An arginine on the N-terminal helix of dynein light chain roadblock, from Diversisporales, marked one edge of the site, beside a largely nonpolar stretch of helix and sheet. A 93-residue minibinder covered this surface mainly with its two helices. All structures and changes in binding described here were computed, not measured.

Target sequence: MSNTEVEDTIKRLSANKYVQAVLIVNKEGQTIKSTLDESLSKKYSDLITKLVEQTIHVIREMDDEENKTNDLSFLRVRTKKHEILVAPDTDYLLIVIQDPEKS

Starting binder: DTIEVDGKEYKLIKVFLDENGNPVLEVYEDEDENGNPVLRFRDANGKEYTAQEALDKLLEKLPDSPEITLEAYVKMALIVFRGFIKAEKKKQQ

Each step introduced mutations into the template, meaning the best design up to that point.

The first step was L55F/V74I/L78W. Binder Leu55 had rested against target Arg12, Val74 against target Leu13, Phe74, Leu94 and Val96, and Leu78 against target Ala87, Pro88, Asp89 and Leu94. The prediction for binding was unfavorable, and no reliable pose emerged. All three side chains grew, so crowding was plausible, though none could be singled out.

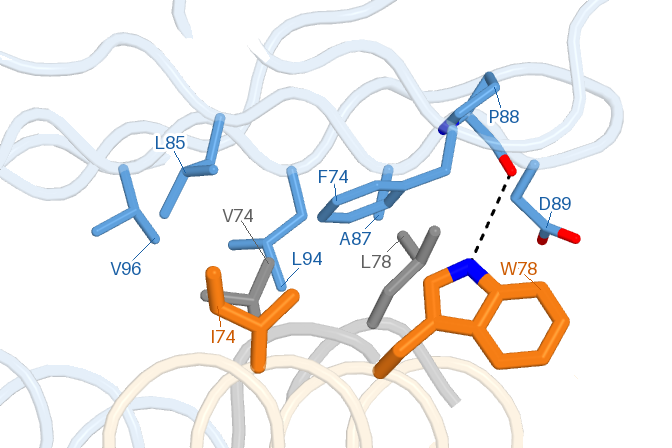
V74I and L78W near target Phe74, Ala87, Leu94 and Val96, with old side chains in gray, new ones in orange and target residues in blue. Each close-up shows one of several predicted models, with close polar atoms joined by dashes; some don't hold up in repeat predictions, and the text doesn't count them.

D56Q/K75L replaced binder Asp56, which formed a salt bridge with target Arg12, and Lys75, which lay against target Phe74. The variant was modelled as a poorer binder and could not be placed with confidence. Glutamine lacks the charge needed to pair with arginine, which may have contributed.

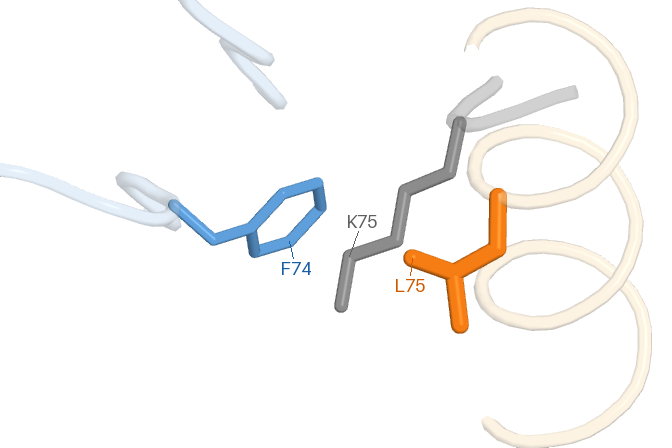
K75L beside target Phe74.

Next came L70A/E71Q/F84L. Binder Leu70 had contacted target Val19, Leu85 and Gln98; Glu71 had touched target Phe74 and paired with Arg76; and Phe84 had covered target Met1, Ser2, Asn3 and Val6. By the prediction, this variant may well bind less avidly. Its pose was uncertain, but two smaller hydrophobic side chains and a lost charge offered several possible causes.

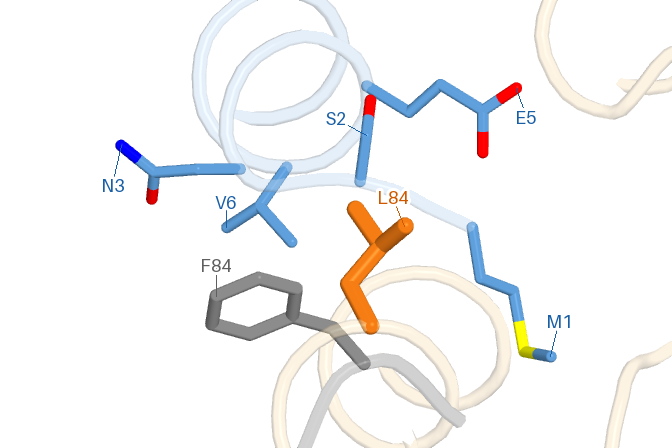
F84L near target Met1, Ser2, Asn3 and Val6, with the variant laid onto the earlier design's pose.

In Q52G/K75R/K89N, binder Gln52 had hydrogen-bonded to target Thr9 and Arg12, Lys75 had touched target Phe74, and Lys89 had paired with target Asp91. Relative to the template, the mutations weakened the predicted association and left the binding mode unresolved. Glycine offers no side-chain hydrogen bonds and tends to destabilize helices, although the other mutations could also have mattered.

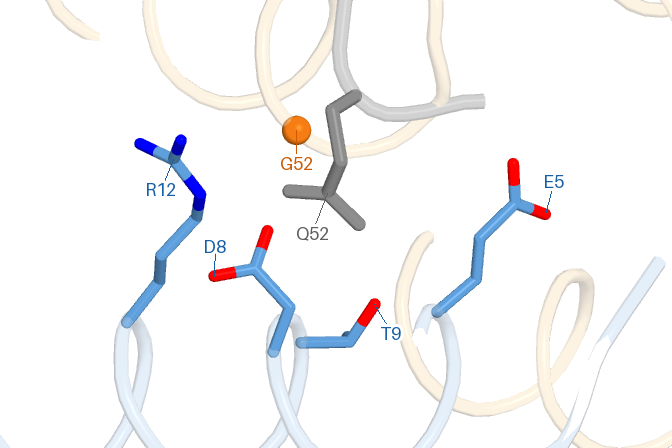
Q52G near target Glu5, Asp8, Thr9 and Arg12.

Q52L then changed only that binder glutamine, the partner of target Thr9 and Arg12. Weaker binding was computed, again without a dependable pose. Leucine is similar in size and favors helices, so the loss of the polar amide was the likely cause, consistent with the glycine variant.

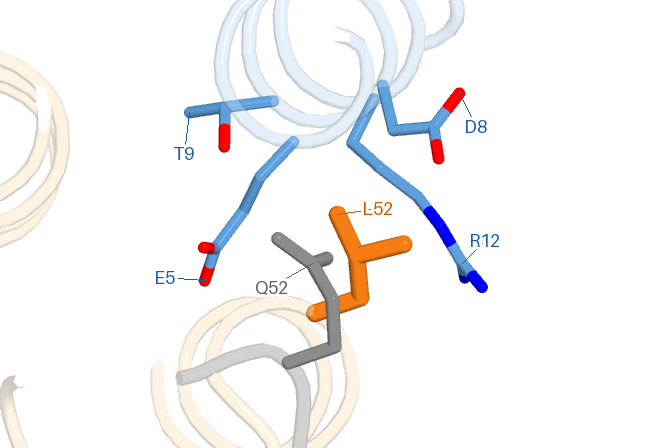
Q52L near target Thr9 and Arg12.

Y73D/V74T altered two neighbors in the binder's second helix. Tyr73 had lain against target Arg12 and Leu13 and hydrogen-bonded to their backbone, while Val74 had contacted target Leu13, Phe74, Leu94 and Val96. The predicted affinity rose, and this variant became the template. Asp73 formed a salt bridge with Arg12 and still touched Leu13, and Thr74 kept valine's partners except Leu13. Elsewhere, binder Leu70 gained target Val96 and Phe81 gained target Ile32, while Pro66 lost target Tyr18 and Lys89 lost target Asp91. Removing the bulky ring may have let the helix settle differently, but the two mutations were not tested separately.

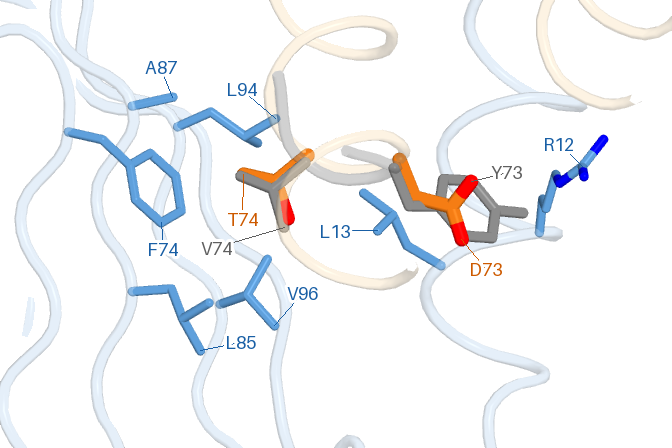
Y73D and V74T near target Arg12, Leu13, Phe74, Leu94 and Val96.

P37V/L70T changed binder Pro37, which only grazed target Met1, and Leu70, which contacted target Val19, Leu85, Val96 and Gln98. The computed effect on binding was adverse, and no convincing complex was obtained. Threonine, like alanine earlier, may have been too short for this nonpolar patch, though the proline mutation could have contributed.

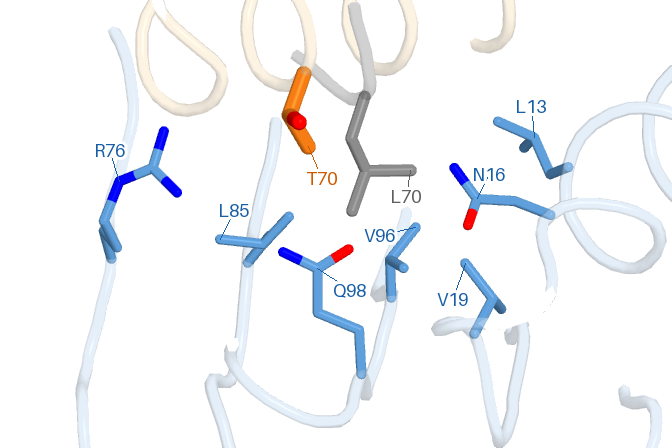
L70T near target Val19, Leu85, Val96 and Gln98.

F84K replaced the binder ring lying over target Met1, Ser2, Asn3 and Val6. The variant was predicted to be a severely compromised binder, with no well-defined pose. A flexible, charged side chain was probably a poor substitute for a flat surface against the target's N-terminus.

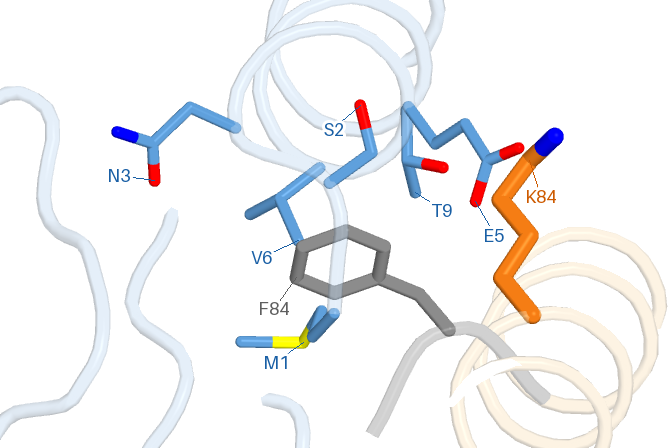
F84K near target Met1, Ser2, Asn3 and Val6.

D73Q acted on binder Asp73, which had paired with target Arg12 and touched Leu13. The model indicated that this variant may well bind far more avidly, and it became the template. Gln73 gave up the salt bridge, kept Leu13 and made a hydrogen bond to target Asn16. A neutral amide, longer than aspartate and slimmer than tyrosine, apparently suited this partly nonpolar spot.

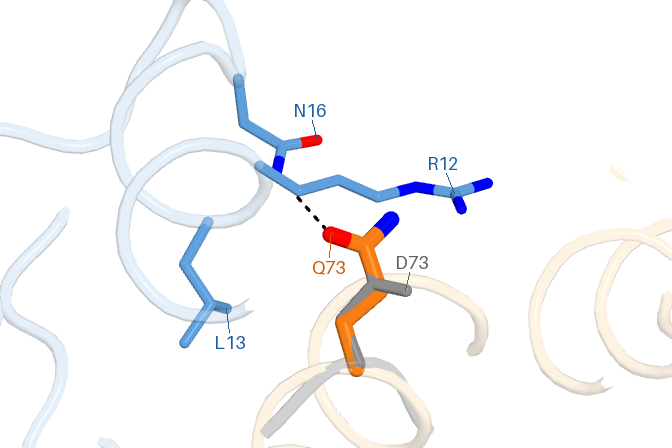
D73Q near target Arg12, Leu13 and Asn16.

E67Y/F81R/A87L followed. Binder Glu67 had made a backbone hydrogen bond with target Arg76, Phe81 had nestled among target Val6, Ile24, Ile32 and Tyr92, and Ala87 had scarcely reached target Met1. The mutations greatly weakened the modelled association, and the pose was unreliable. Placing a charge in the hydrophobic pocket around position 81 was a likely, though unisolated, cause.

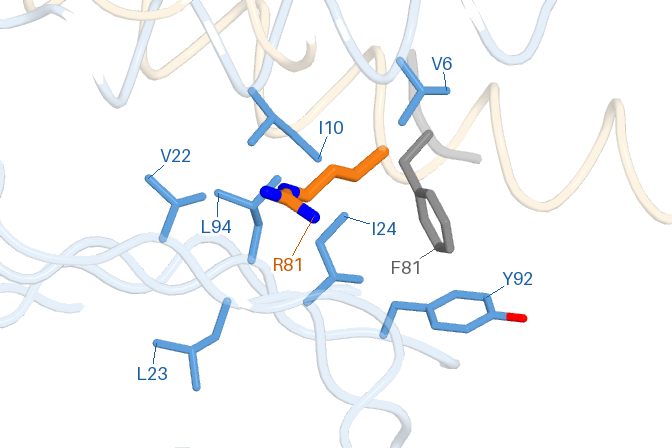
F81R near target Val6, Ile24 and Tyr92, with the variant laid onto the earlier design's pose.

E71I/A77Q replaced binder Glu71, the partner of target Phe74 and Arg76, and Ala77, which sat against target Thr9 and Leu94. Much weaker binding was computed, with no trustworthy placement. Loss of the salt bridge, crowding by glutamine in the space of a methyl group, or both could have been responsible.

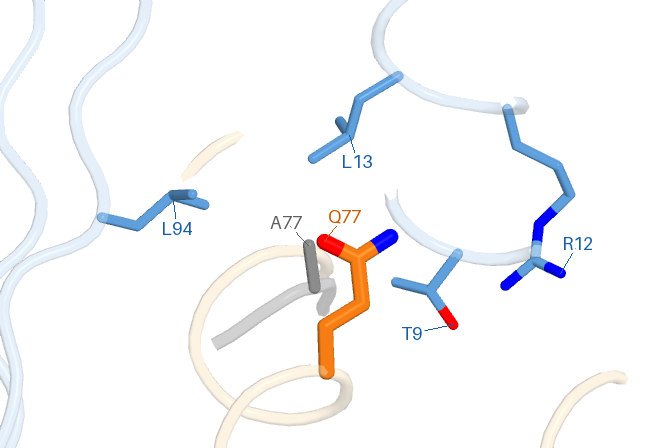
A77Q near target Thr9, Arg12, Leu13 and Leu94.

L70F changed binder Leu70, which in this template contacted target Val19, Leu85 and Gln98. The predicted affinity fell sharply. Phe70 lay against target Leu13, Leu85 and Val96 instead. Binder Glu67 and Glu71 both lost their bonds to target Arg76, and Phe41 lost target Met1. The ring probably displaced the helix, suggesting, with the alanine and threonine variants, that leucine was about the size this patch accepted.

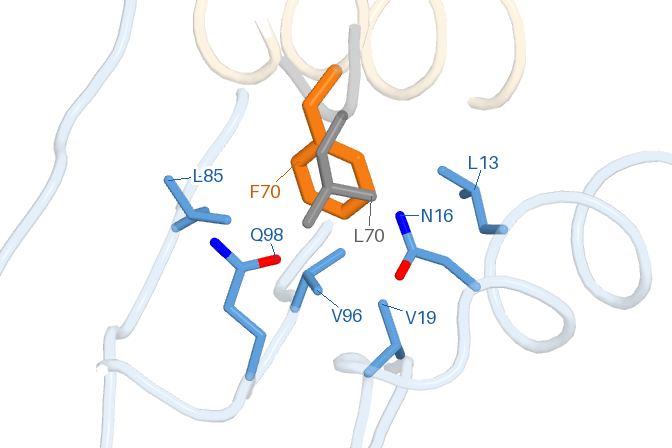
L70F near target Leu13, Val19, Leu85 and Val96.

F84L was then tried alone, on the binder residue covering target Met1, Ser2, Asn3 and Val6. The predicted effect was unfavorable. Leu84 touched the same residues, so the contacts did not explain the decline; a ring may simply have covered them more fully.

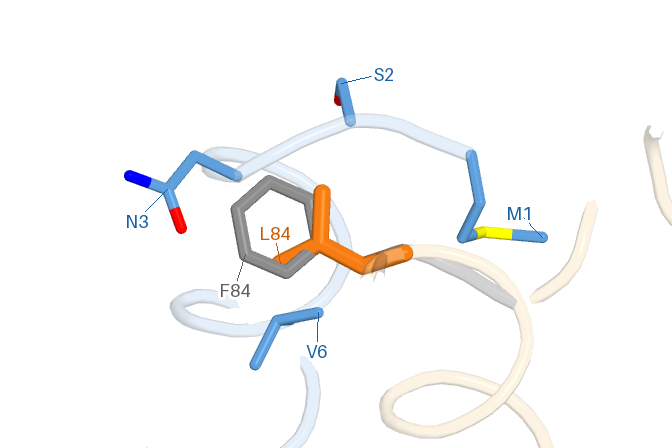
F84L beside target Met1, Ser2, Asn3 and Val6.

In A51V/M76F/F84Y, binder Ala51 had only brushed target Met1 and Glu5, Met76 had no consistent target contact, and Phe84 had covered target Met1, Ser2, Asn3 and Val6. The variant was modelled as an improved binder and became the template. Val51 packed against Met1 and Glu5, Phe76 reached target Thr9, and Tyr84 kept phenylalanine's partners, while binder Ala77 lost target Thr9 and Leu94. Fuller packing around the target's N-terminal helix may have explained the gain, but no single mutation could be credited.

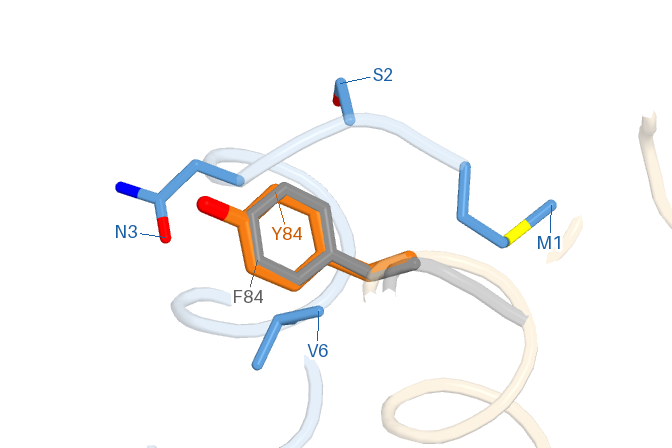
F84Y beside target Met1, Ser2, Asn3 and Val6.

E67F/V80D/F81V altered binder Glu67, with its backbone hydrogen bond to target Arg76; Val80, against target Val6; and Phe81, against target Ile24, Ile32 and Tyr92. The prediction suggested far less avid binding and gave no credible pose. A carboxylate facing Val6 and an underfilled pocket at position 81 were both plausible causes.

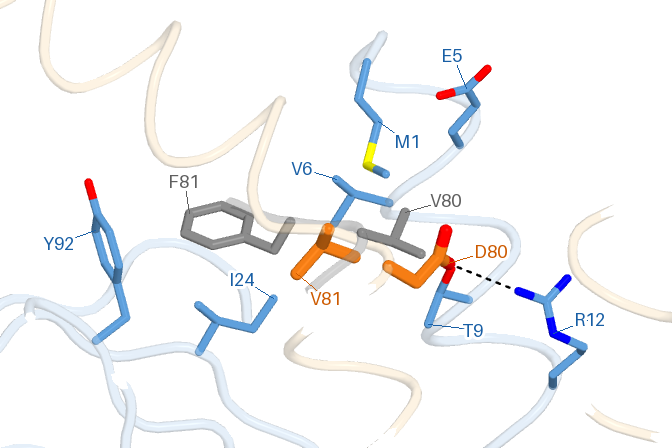
V80D and F81V near target Val6, Ile24 and Tyr92.

I85Q replaced binder Ile85, which made only marginal contact with target Tyr92. The predicted association was essentially unaltered, and the template was retained. Gln85 packed against Tyr92 and hydrogen-bonded to it, but a bond at this peripheral position may merely have replaced one with water.

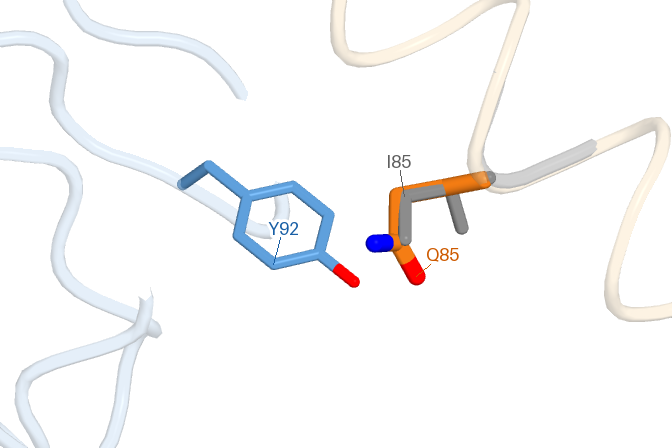
I85Q beside target Tyr92.

The best design overall carried A51V/Y73Q/V74T/M76F/F84Y. It had a confidently modelled interface and was predicted to bind far better than the starting binder.

Final binder: DTIEVDGKEYKLIKVFLDENGNPVLEVYEDEDENGNPVLRFRDANGKEYTVQEALDKLLEKLPDSPEITLEAQTKFALIVFRGYIKAEKKKQQ

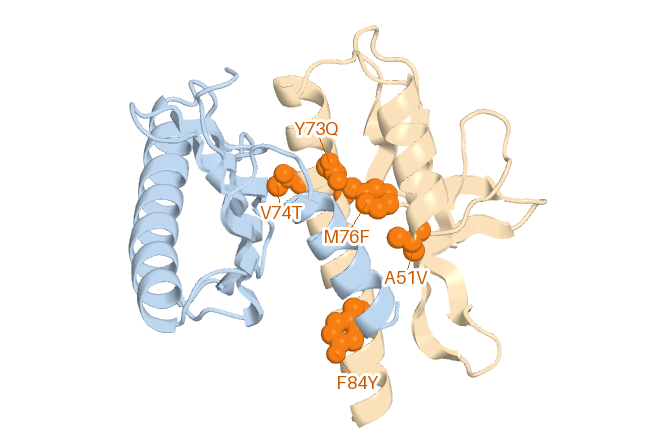
The whole final complex, with the target in pale blue, the binder in pale orange and side chains that differ from the start as orange spheres.

Taken together, the predictions favored a binder helix with closely fitted nonpolar side chains and polar partners along its edges. Single mutations gave the clearest evidence, supporting glutamine at binder position 52 for target Thr9 and Arg12, glutamine at 73 for target Leu13 and Asn16, leucine at 70 for the patch around target Val19 and Leu85, and an aromatic ring at 84 over the target's N-terminus. Combined mutations were consistent with keeping binder Leu78, Val80 and Phe81 on hydrophobic surfaces, small residues at 74 and 77, and Asp56 and Glu71 opposite target Arg12 and Arg76, and with fuller side chains at 51 and 76. Binder Arg82, which paired with target Asp89 and Asp91, was never varied. The predictions disfavored charges on the nonpolar face, a ring at 70 and loss of the amide at 52, and an added salt bridge or hydrogen bond did not by itself mark the better design.